User: The target is an HTH arsR-type domain-containing protein from unclassified Theionarchaea, possibly just one domain of it.

Target sequence: MKVENLPEPVKKRPTALLILMYLRKKKKGETITEIAEGINITEAAVSKSVELLNRHNLVEKTYGSGKKGRRTTVVKLKK

Starting minibinder: SKKEFLEELIKEFEKILKKIEKKGKDNEEFKDLVKWLAELAKDRAKKGSSDTSDDIQAFKGFDKFLTDDIKDS

Structure prediction before any mutation:
């Protein structure tokens, strides 16, 4: 991953960069909670940066097998 | 205090970069990331942005992430 090639709003946000590096290392989808625990950052900060990454097509958000009231959003790198 | 934390963090990133170079690892993307983080912290320290609280927590996470990765040998 070359940081200089990332969208300007993303490369200027260290939380977004950290999430990208974490997901690259994991090679599988992670929930917001799992990411937050893995990088020791609040779920709110992670969610905010995941939304930024999603808007720039750097990650994908998918639902797990859970039911609506207990939805599980899984985040993974987009190719 | 946020400026002082960022200045200390910049020093930590420079130490991490030297450790990577000393170990002879040829991970250029990793070195470029650490250099970028140091520059970003310098930019945040100069600007005094109102959003630095989230940046501070993220920089702490990066420091831990990079430190753990170096020890992982």
């Amino acid at each position: 991953m070359k940081v200089e090639n990332l969208p300007e709003p993303v490369k200027k946000r260290p939380t977004a960069l950290l999430i990208l590096m974490y997901l690259r290392k994991k090679k599988k989808g992670e929930t917001i909670t799992e990411i937050a625990e893995g990088i020791n950052i609040t779920e709110a900060a992670v969610s905010k940066s995941v939304e930024l990454l999603n808007r720039h097509n750097l990650v994908e958000k998918t639902y797990g097998s859970g039911k609506k009231g207990r939805r599980t959003t899984v985040v993974k790198l987009k190719k | 205090s946020k400026k002082e934390f960022l200045e200390e963090l910049i020093k930590e990133f420079e130490k991490i970069l030297k450790k990577i170079e000393k170990k002879g690892k040829d991970n250029e993307e990793f070195k470029d990331l650490v250099k970028w983080l140091a520059e970003l912290a310098k930019d945040r320290a100069k600007k005094g942005s109102s959003d630095t609280s989230d940046d501070i927590q993220a920089f702490k996470g990066f420091d831990k992430f990079l430190t753990d990765d170096i020890k992982d040998s």

Reply: Every structure and binding effect discussed here is a computational prediction rather than a measurement.

User: Would F62H be expected to give me a better binder than I have now?

Reply: No, a worse one is predicted. F62, on the binder's third helix, rests against target P14, L17 and L18, and with histidine there is no reliable bound pose. A polar ring probably suits this hydrophobic patch poorly.

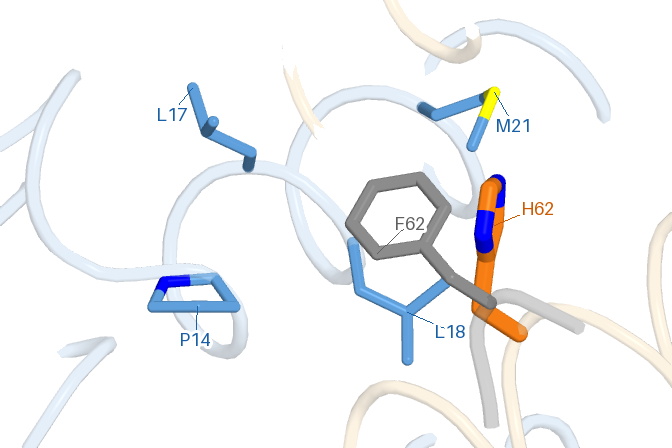
F62H near target P14, L17, L18 and M21, with the old side chain gray, the new one orange and target residues blue. These views use one predicted model apiece and draw its polar contacts as dashes; the description keeps to bonds found in a majority of the models.

User: Tell me whether L37F with L40F leaves predicted binding better or worse than the parent sequence.

Reply: Worse. On the binder's second helix, L37 only grazes target L17, whereas F37 reaches P14, L17 and L18. F40 adds target K11 and L17 to the leucine's K12 and P14. Despite the extra contact, binder F62 loses L17, so the two rings may crowd an already occupied patch.

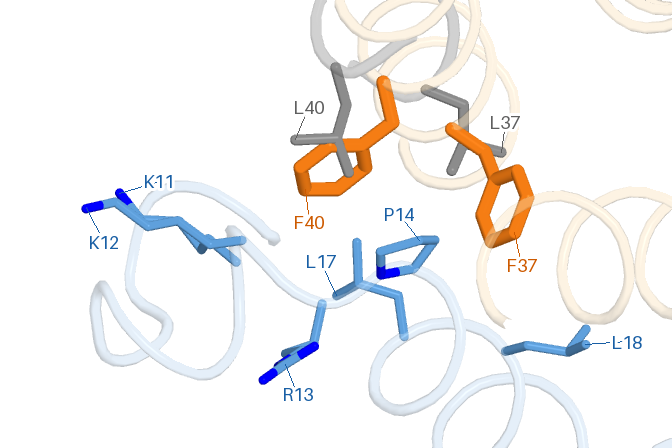
L37F and L40F near target K11, K12, P14, L17 and L18.

User: Is binding lost with F65Y in the model?

Reply: No, it is predicted to be preserved. Either ring on the third helix lies against target M21 and K25, and the added hydroxyl finds no new partner. The parent sequence keeps F65.

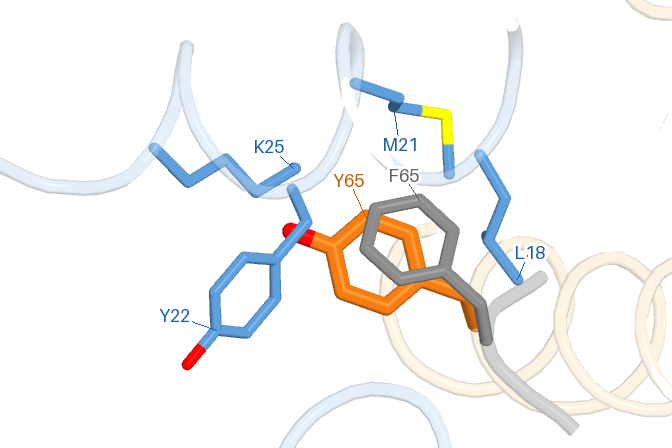
F65Y beside target L18, M21, Y22 and K25.

User: Up, down or flat: how does the W36F, R44L mutant affect computed binding?

Reply: Down sharply, with no dependable pose. From the second helix, W36 touches target V3 and K11 and hydrogen-bonds to the K11 backbone, while R44 bonds to the backbone of K12. Neither new side chain can donate a hydrogen bond, a plausible cause, though their effects cannot be separated.

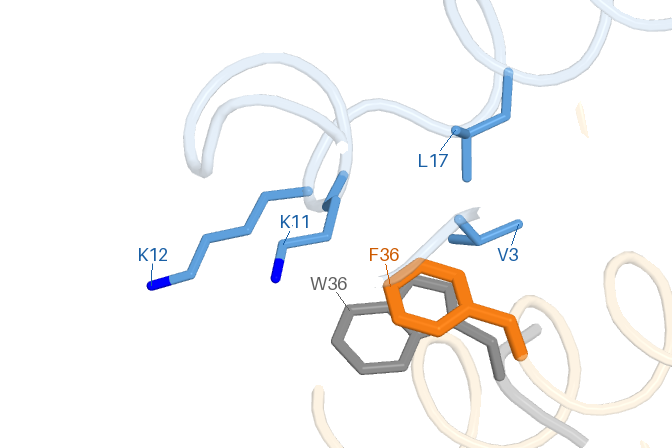
W36F near target V3, K11, K12 and L17.

User: Should I expect a better binder from ordering D51Y with D55Y?

Reply: No, a far worse one is predicted. Binder D51 sits in a loop without lasting target contact, and D55, on the third helix, lies against target P14. With two bulky rings replacing small acids, the model finds no convincing complex. Either substitution could be responsible.

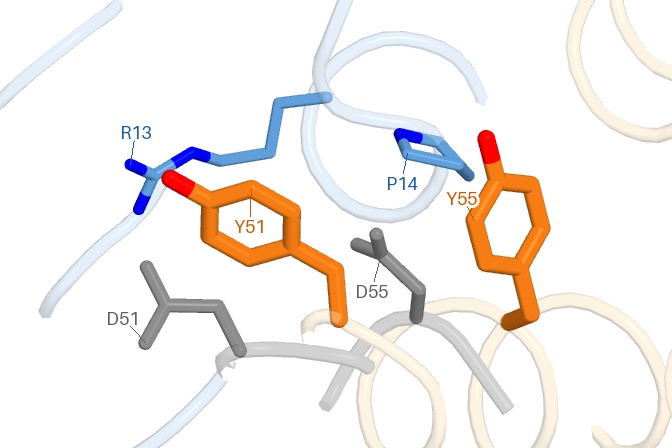
D51Y and D55Y near target R13 and P14.

User: Does W36H with G61M leave predicted binding better or worse?

Reply: Far better, and this mutant becomes the parent sequence. Histidine, which also has a ring NH, keeps tryptophan's contacts with target V3 and K11 and the backbone hydrogen bond. On the third helix, G61 hardly reaches target L18, but methionine extends across L18, I39 and N40. Binder F65 also trades target K25 for I39, and L33 trades M21 for M1. Filling the space beside the glycine is an appealing explanation, but neither substitution is tested alone.

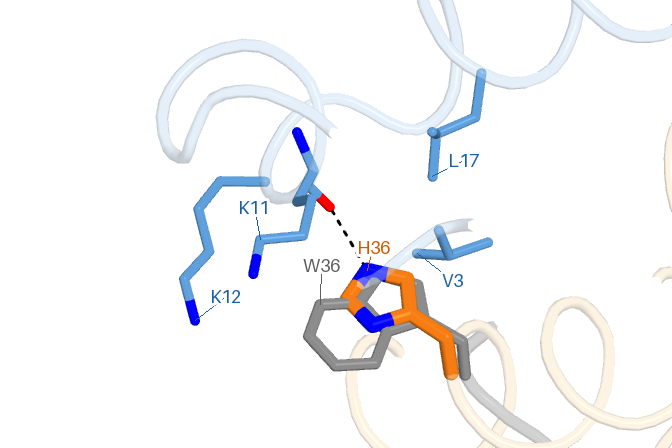
W36H beside target V3, K11, K12 and L17.

User: Is modelled binding lost with F62I?

Reply: No, it is gained, and F62I joins the parent sequence. F62 now touches target P14, L17, L18 and M21, and isoleucine keeps all but L17. Binder L33 regains target M21 and F65 picks up Y22, although E29 loses its salt bridge to R24. Taken with the histidine result, this suggests the site needs a hydrophobic side chain, and that a compact one lets its neighbors settle.

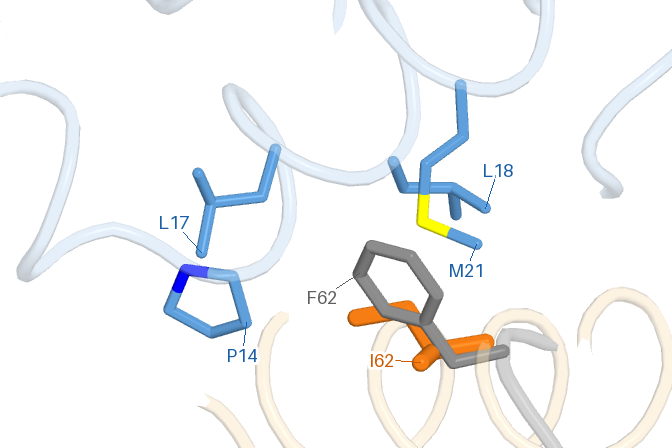
F62I against target P14, L17, L18 and M21.

User: Is the prediction for G48L up, down or flat?

Reply: Down. Neither residue at this binder loop position holds any steady contact with the target, but binder D54 loses its contact with target A45. The loop may need glycine's flexibility to position the following helix.

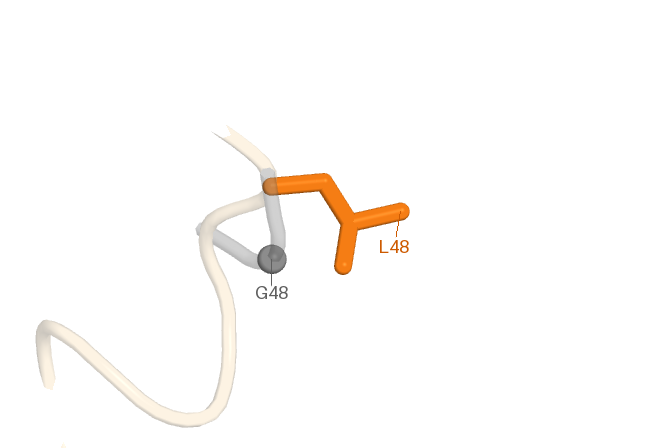
G48L, with no target residue near enough to draw.

User: Would ordering F65M give me a better binder, going by the predictions?

Reply: No, an equivalent one, so F65 stays. In the parent sequence its ring touches target L18, M21, Y22 and I39. Methionine keeps M21 and Y22 and exchanges the others for K25, so a flexible chain apparently serves as well as a ring.

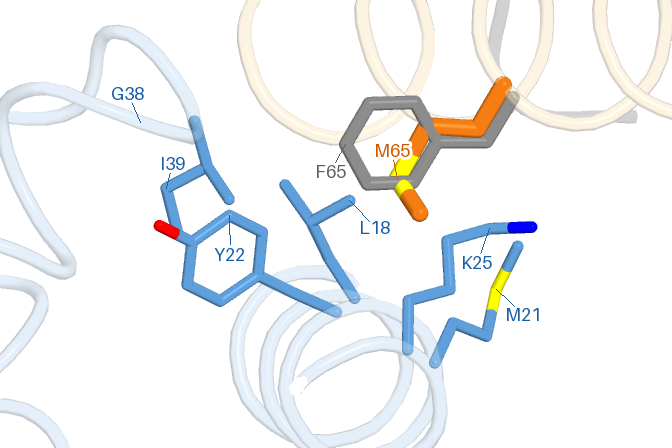
F65M among target L18, M21, Y22, K25, G38 and I39.

User: Tell me whether K71A makes computed binding better or worse.

Reply: Neither; predicted binding looks about equal. This position lies near the end of the binder's third helix, where neither lysine nor alanine engages the target. The substitution is not kept.

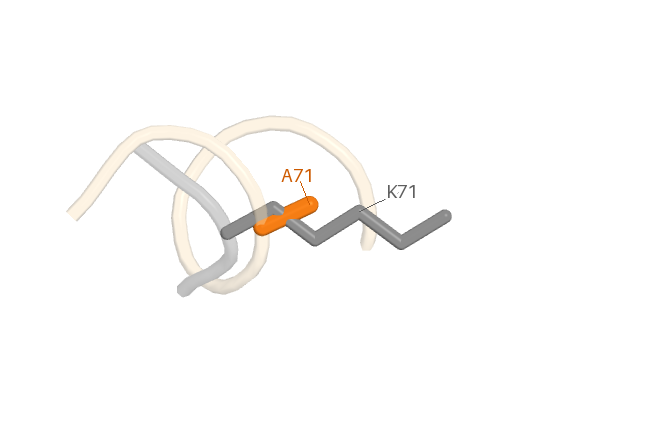
K71A, with no target residue within drawing range.

User: Is predicted binding lost with L33F and L37F together?

Reply: Yes, it declines steeply. L33, on the second helix, touches target M1, V3 and M21, and F33 keeps only M1 and V3. F37 presses on target L17 and M21, while binder I62 loses M21. Binder E29 recovers its salt bridge to R24 but leaves K2. As with the earlier mutant containing F37, the added bulk may displace a useful neighbor, though neither pair isolates the cause.

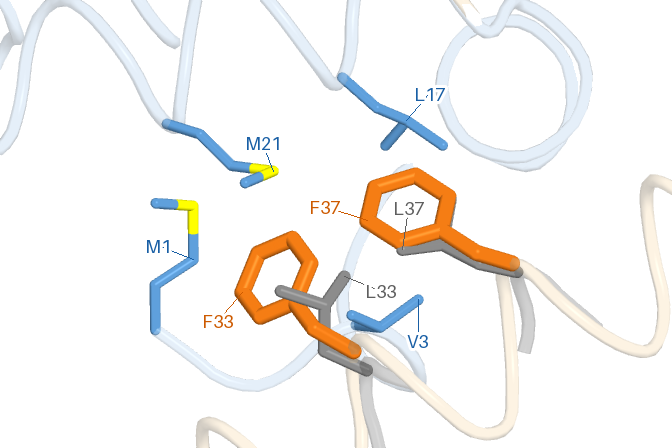
L33F and L37F near target M1, V3, L17 and M21.

User: Up, down or flat in the model for L33Y with L37D?

Reply: Far down, and no trustworthy pose emerges. Tyrosine brings bulk and a hydroxyl to where L33 meets target M1, V3 and M21. Aspartate puts a charge where L37 brushes target L17. Burying polar groups in these greasy surroundings is probably costly.

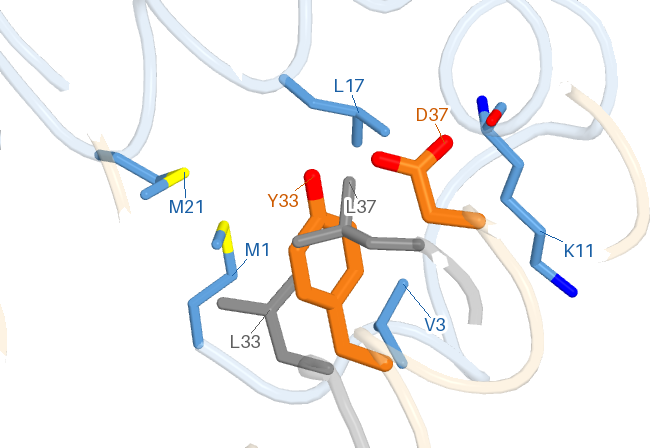
L33Y and L37D laid onto the parent sequence's pose, near target M1, V3, K11, L17 and M21.

User: Would L9R with D54E be expected to give me a better binder?

Reply: No, the prediction is far worse. On the third helix, E54 keeps the aspartate's contact with target A45 and adds a hydrogen bond to T15. Position 9, on the first helix, stays clear of the target with either residue. The contacts do not explain the drop, though arginine might disturb the binder's own core.

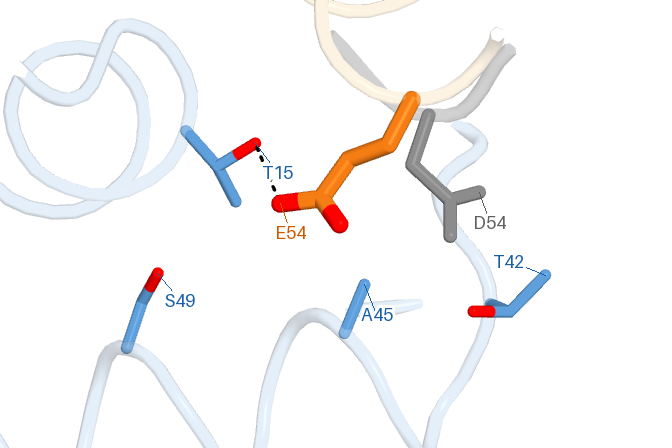
D54E near target T15, T42, A45 and S49.

User: Does D55Y alone leave predicted binding better or worse than the parent sequence?

Reply: Far worse. Tyrosine still touches target P14, but the pose shifts. Binder E29, L33 and D54 lose target K2, M1 and A45, respectively, while new contacts form with R24, M21 and L17. The ring seems too large to fit without moving the binder, and it may also account for the earlier result with D51Y.

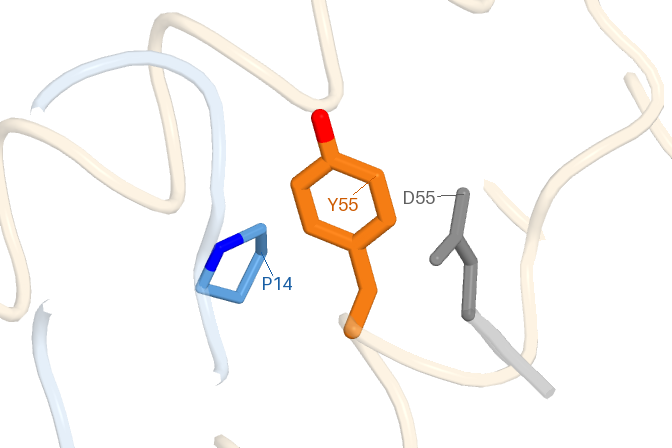
D55Y beside target P14, with the old binder laid onto the new pose.

User: Is computed binding lost with E29P and F59M?

Reply: Yes, it declines heavily. E29, on the second helix, touches target M1 and K2 and hydrogen-bonds to the M1 backbone, whereas proline merely skims M1 and may distort the helix. On the third helix, M59 keeps phenylalanine's contact with target P14. Binder D55 gains hydrogen bonds to target T15, but L33 trades M21 for L17, I62 loses P14 and F65 loses Y22. Both substitutions may contribute.

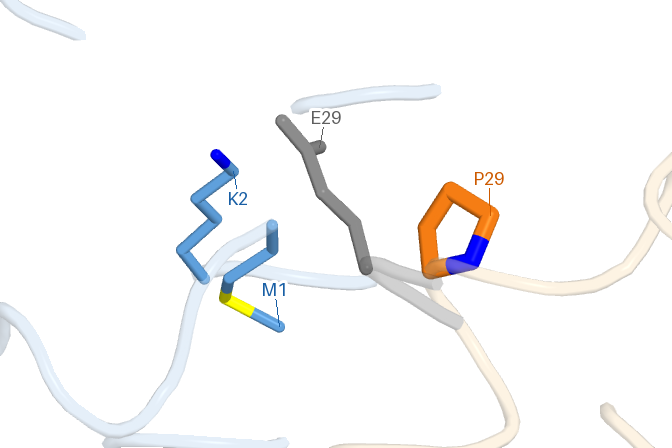
E29P beside target M1 and K2.

User: Does L40W with A58Y send predicted binding up, down or flat?

Reply: Down a long way, with no credible pose. Binder L40 lies against target K12 and P14, and A58, on the third helix, against P14 and T15. Both sit close around the same proline, so there is probably too little room for one or both large rings.

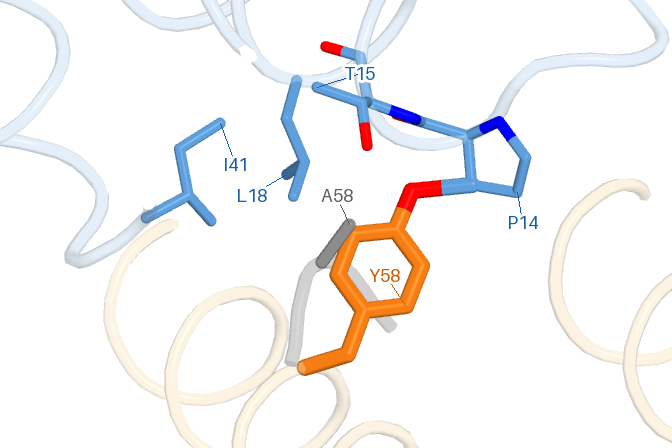
A58Y near target P14, T15, L18 and I41.

User: Would ordering F65Q give me a better predicted binder?

Reply: No, an equivalent one. Glutamine keeps target M21 and gains K25, giving up L18, Y22 and I39. Since even a polar side chain is tolerated, those extra ring contacts seem to add little. The parent sequence stands.

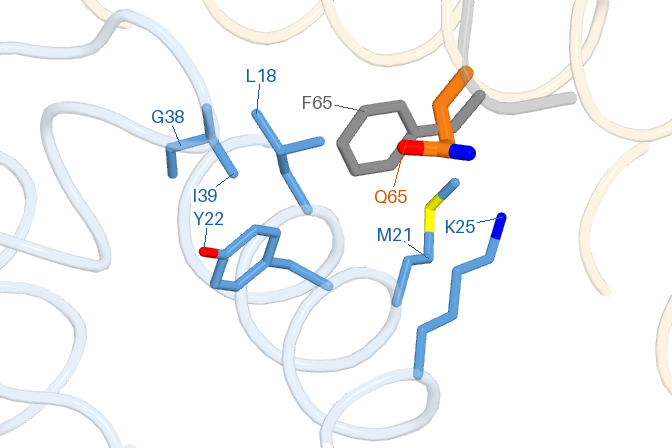
F65Q near target L18, M21, Y22, K25, G38 and I39.

User: Tell me whether D32I with F65L leaves modelled binding better or worse.

Reply: Neither; it looks about equal, and the mutant is not adopted. D32, on the second helix, sits near the like charge of target E4, and isoleucine replaces that repulsion with a packing contact. L65 keeps target L18 and M21 and swaps Y22 and I39 for K25, while binder L33 loses M21. Small gains and losses may cancel.

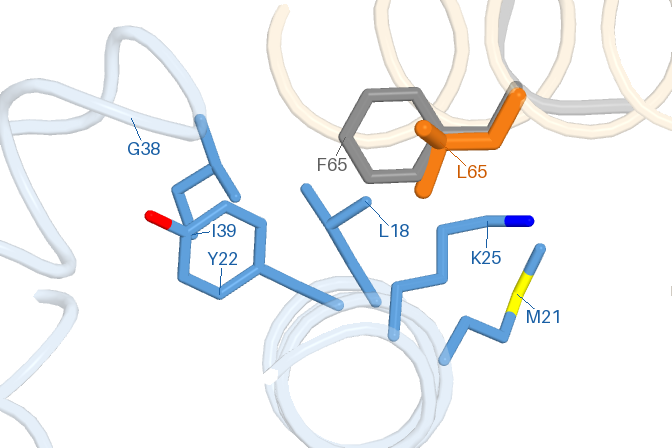
F65L near target L18, M21, Y22, K25, G38 and I39.

User: Which design is best overall, and what does this target want from a binder?

Reply: The best carries W36H, G61M and F62I. It is predicted to bind far better than the starting design, with a confidently modelled interface.

Final sequence: SKKEFLEELIKEFEKILKKIEKKGKDNEEFKDLVKHLAELAKDRAKKGSSDTSDDIQAFKMIDKFLTDDIKDS

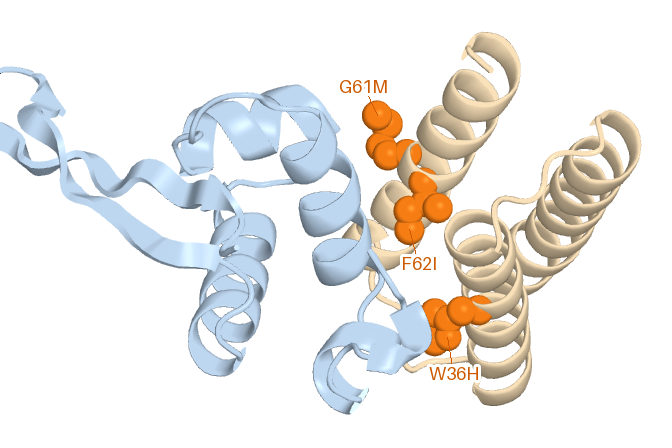
The whole final complex, with the target pale blue, the binder pale orange and side chains that differ from the start shown as orange spheres.

The predictions favor moderately sized hydrophobic side chains from the binder's second and third helices over target P14, L18 and M21. Isoleucine is preferred at binder position 62, supported by L33, L40, A58 and F59. M61 extends that surface to target I39 and N40, though its benefit is seen only together with H36.

Around this patch, the favored design hydrogen-bonds to the target's backbone: binder E29 to M1, H36 to K11, R44 to K12 and Q57 to N40. Binder D69 adds a salt bridge to target K25. Position 65 accepts aromatic, aliphatic or polar residues, all touching target M21, and position 71 accepts lysine or alanine.

The predictions argue against histidine at binder position 62, tyrosine at 55 and leucine in place of loop residue G48. Evidence from paired substitutions also discourages larger rings at 33, 37, 40 and 58, new charges at 9 or 37, proline at 29, and removing the hydrogen-bond donors at 36 and 44. They favor a close fit that leaves neighboring side chains in place over simply adding contacts.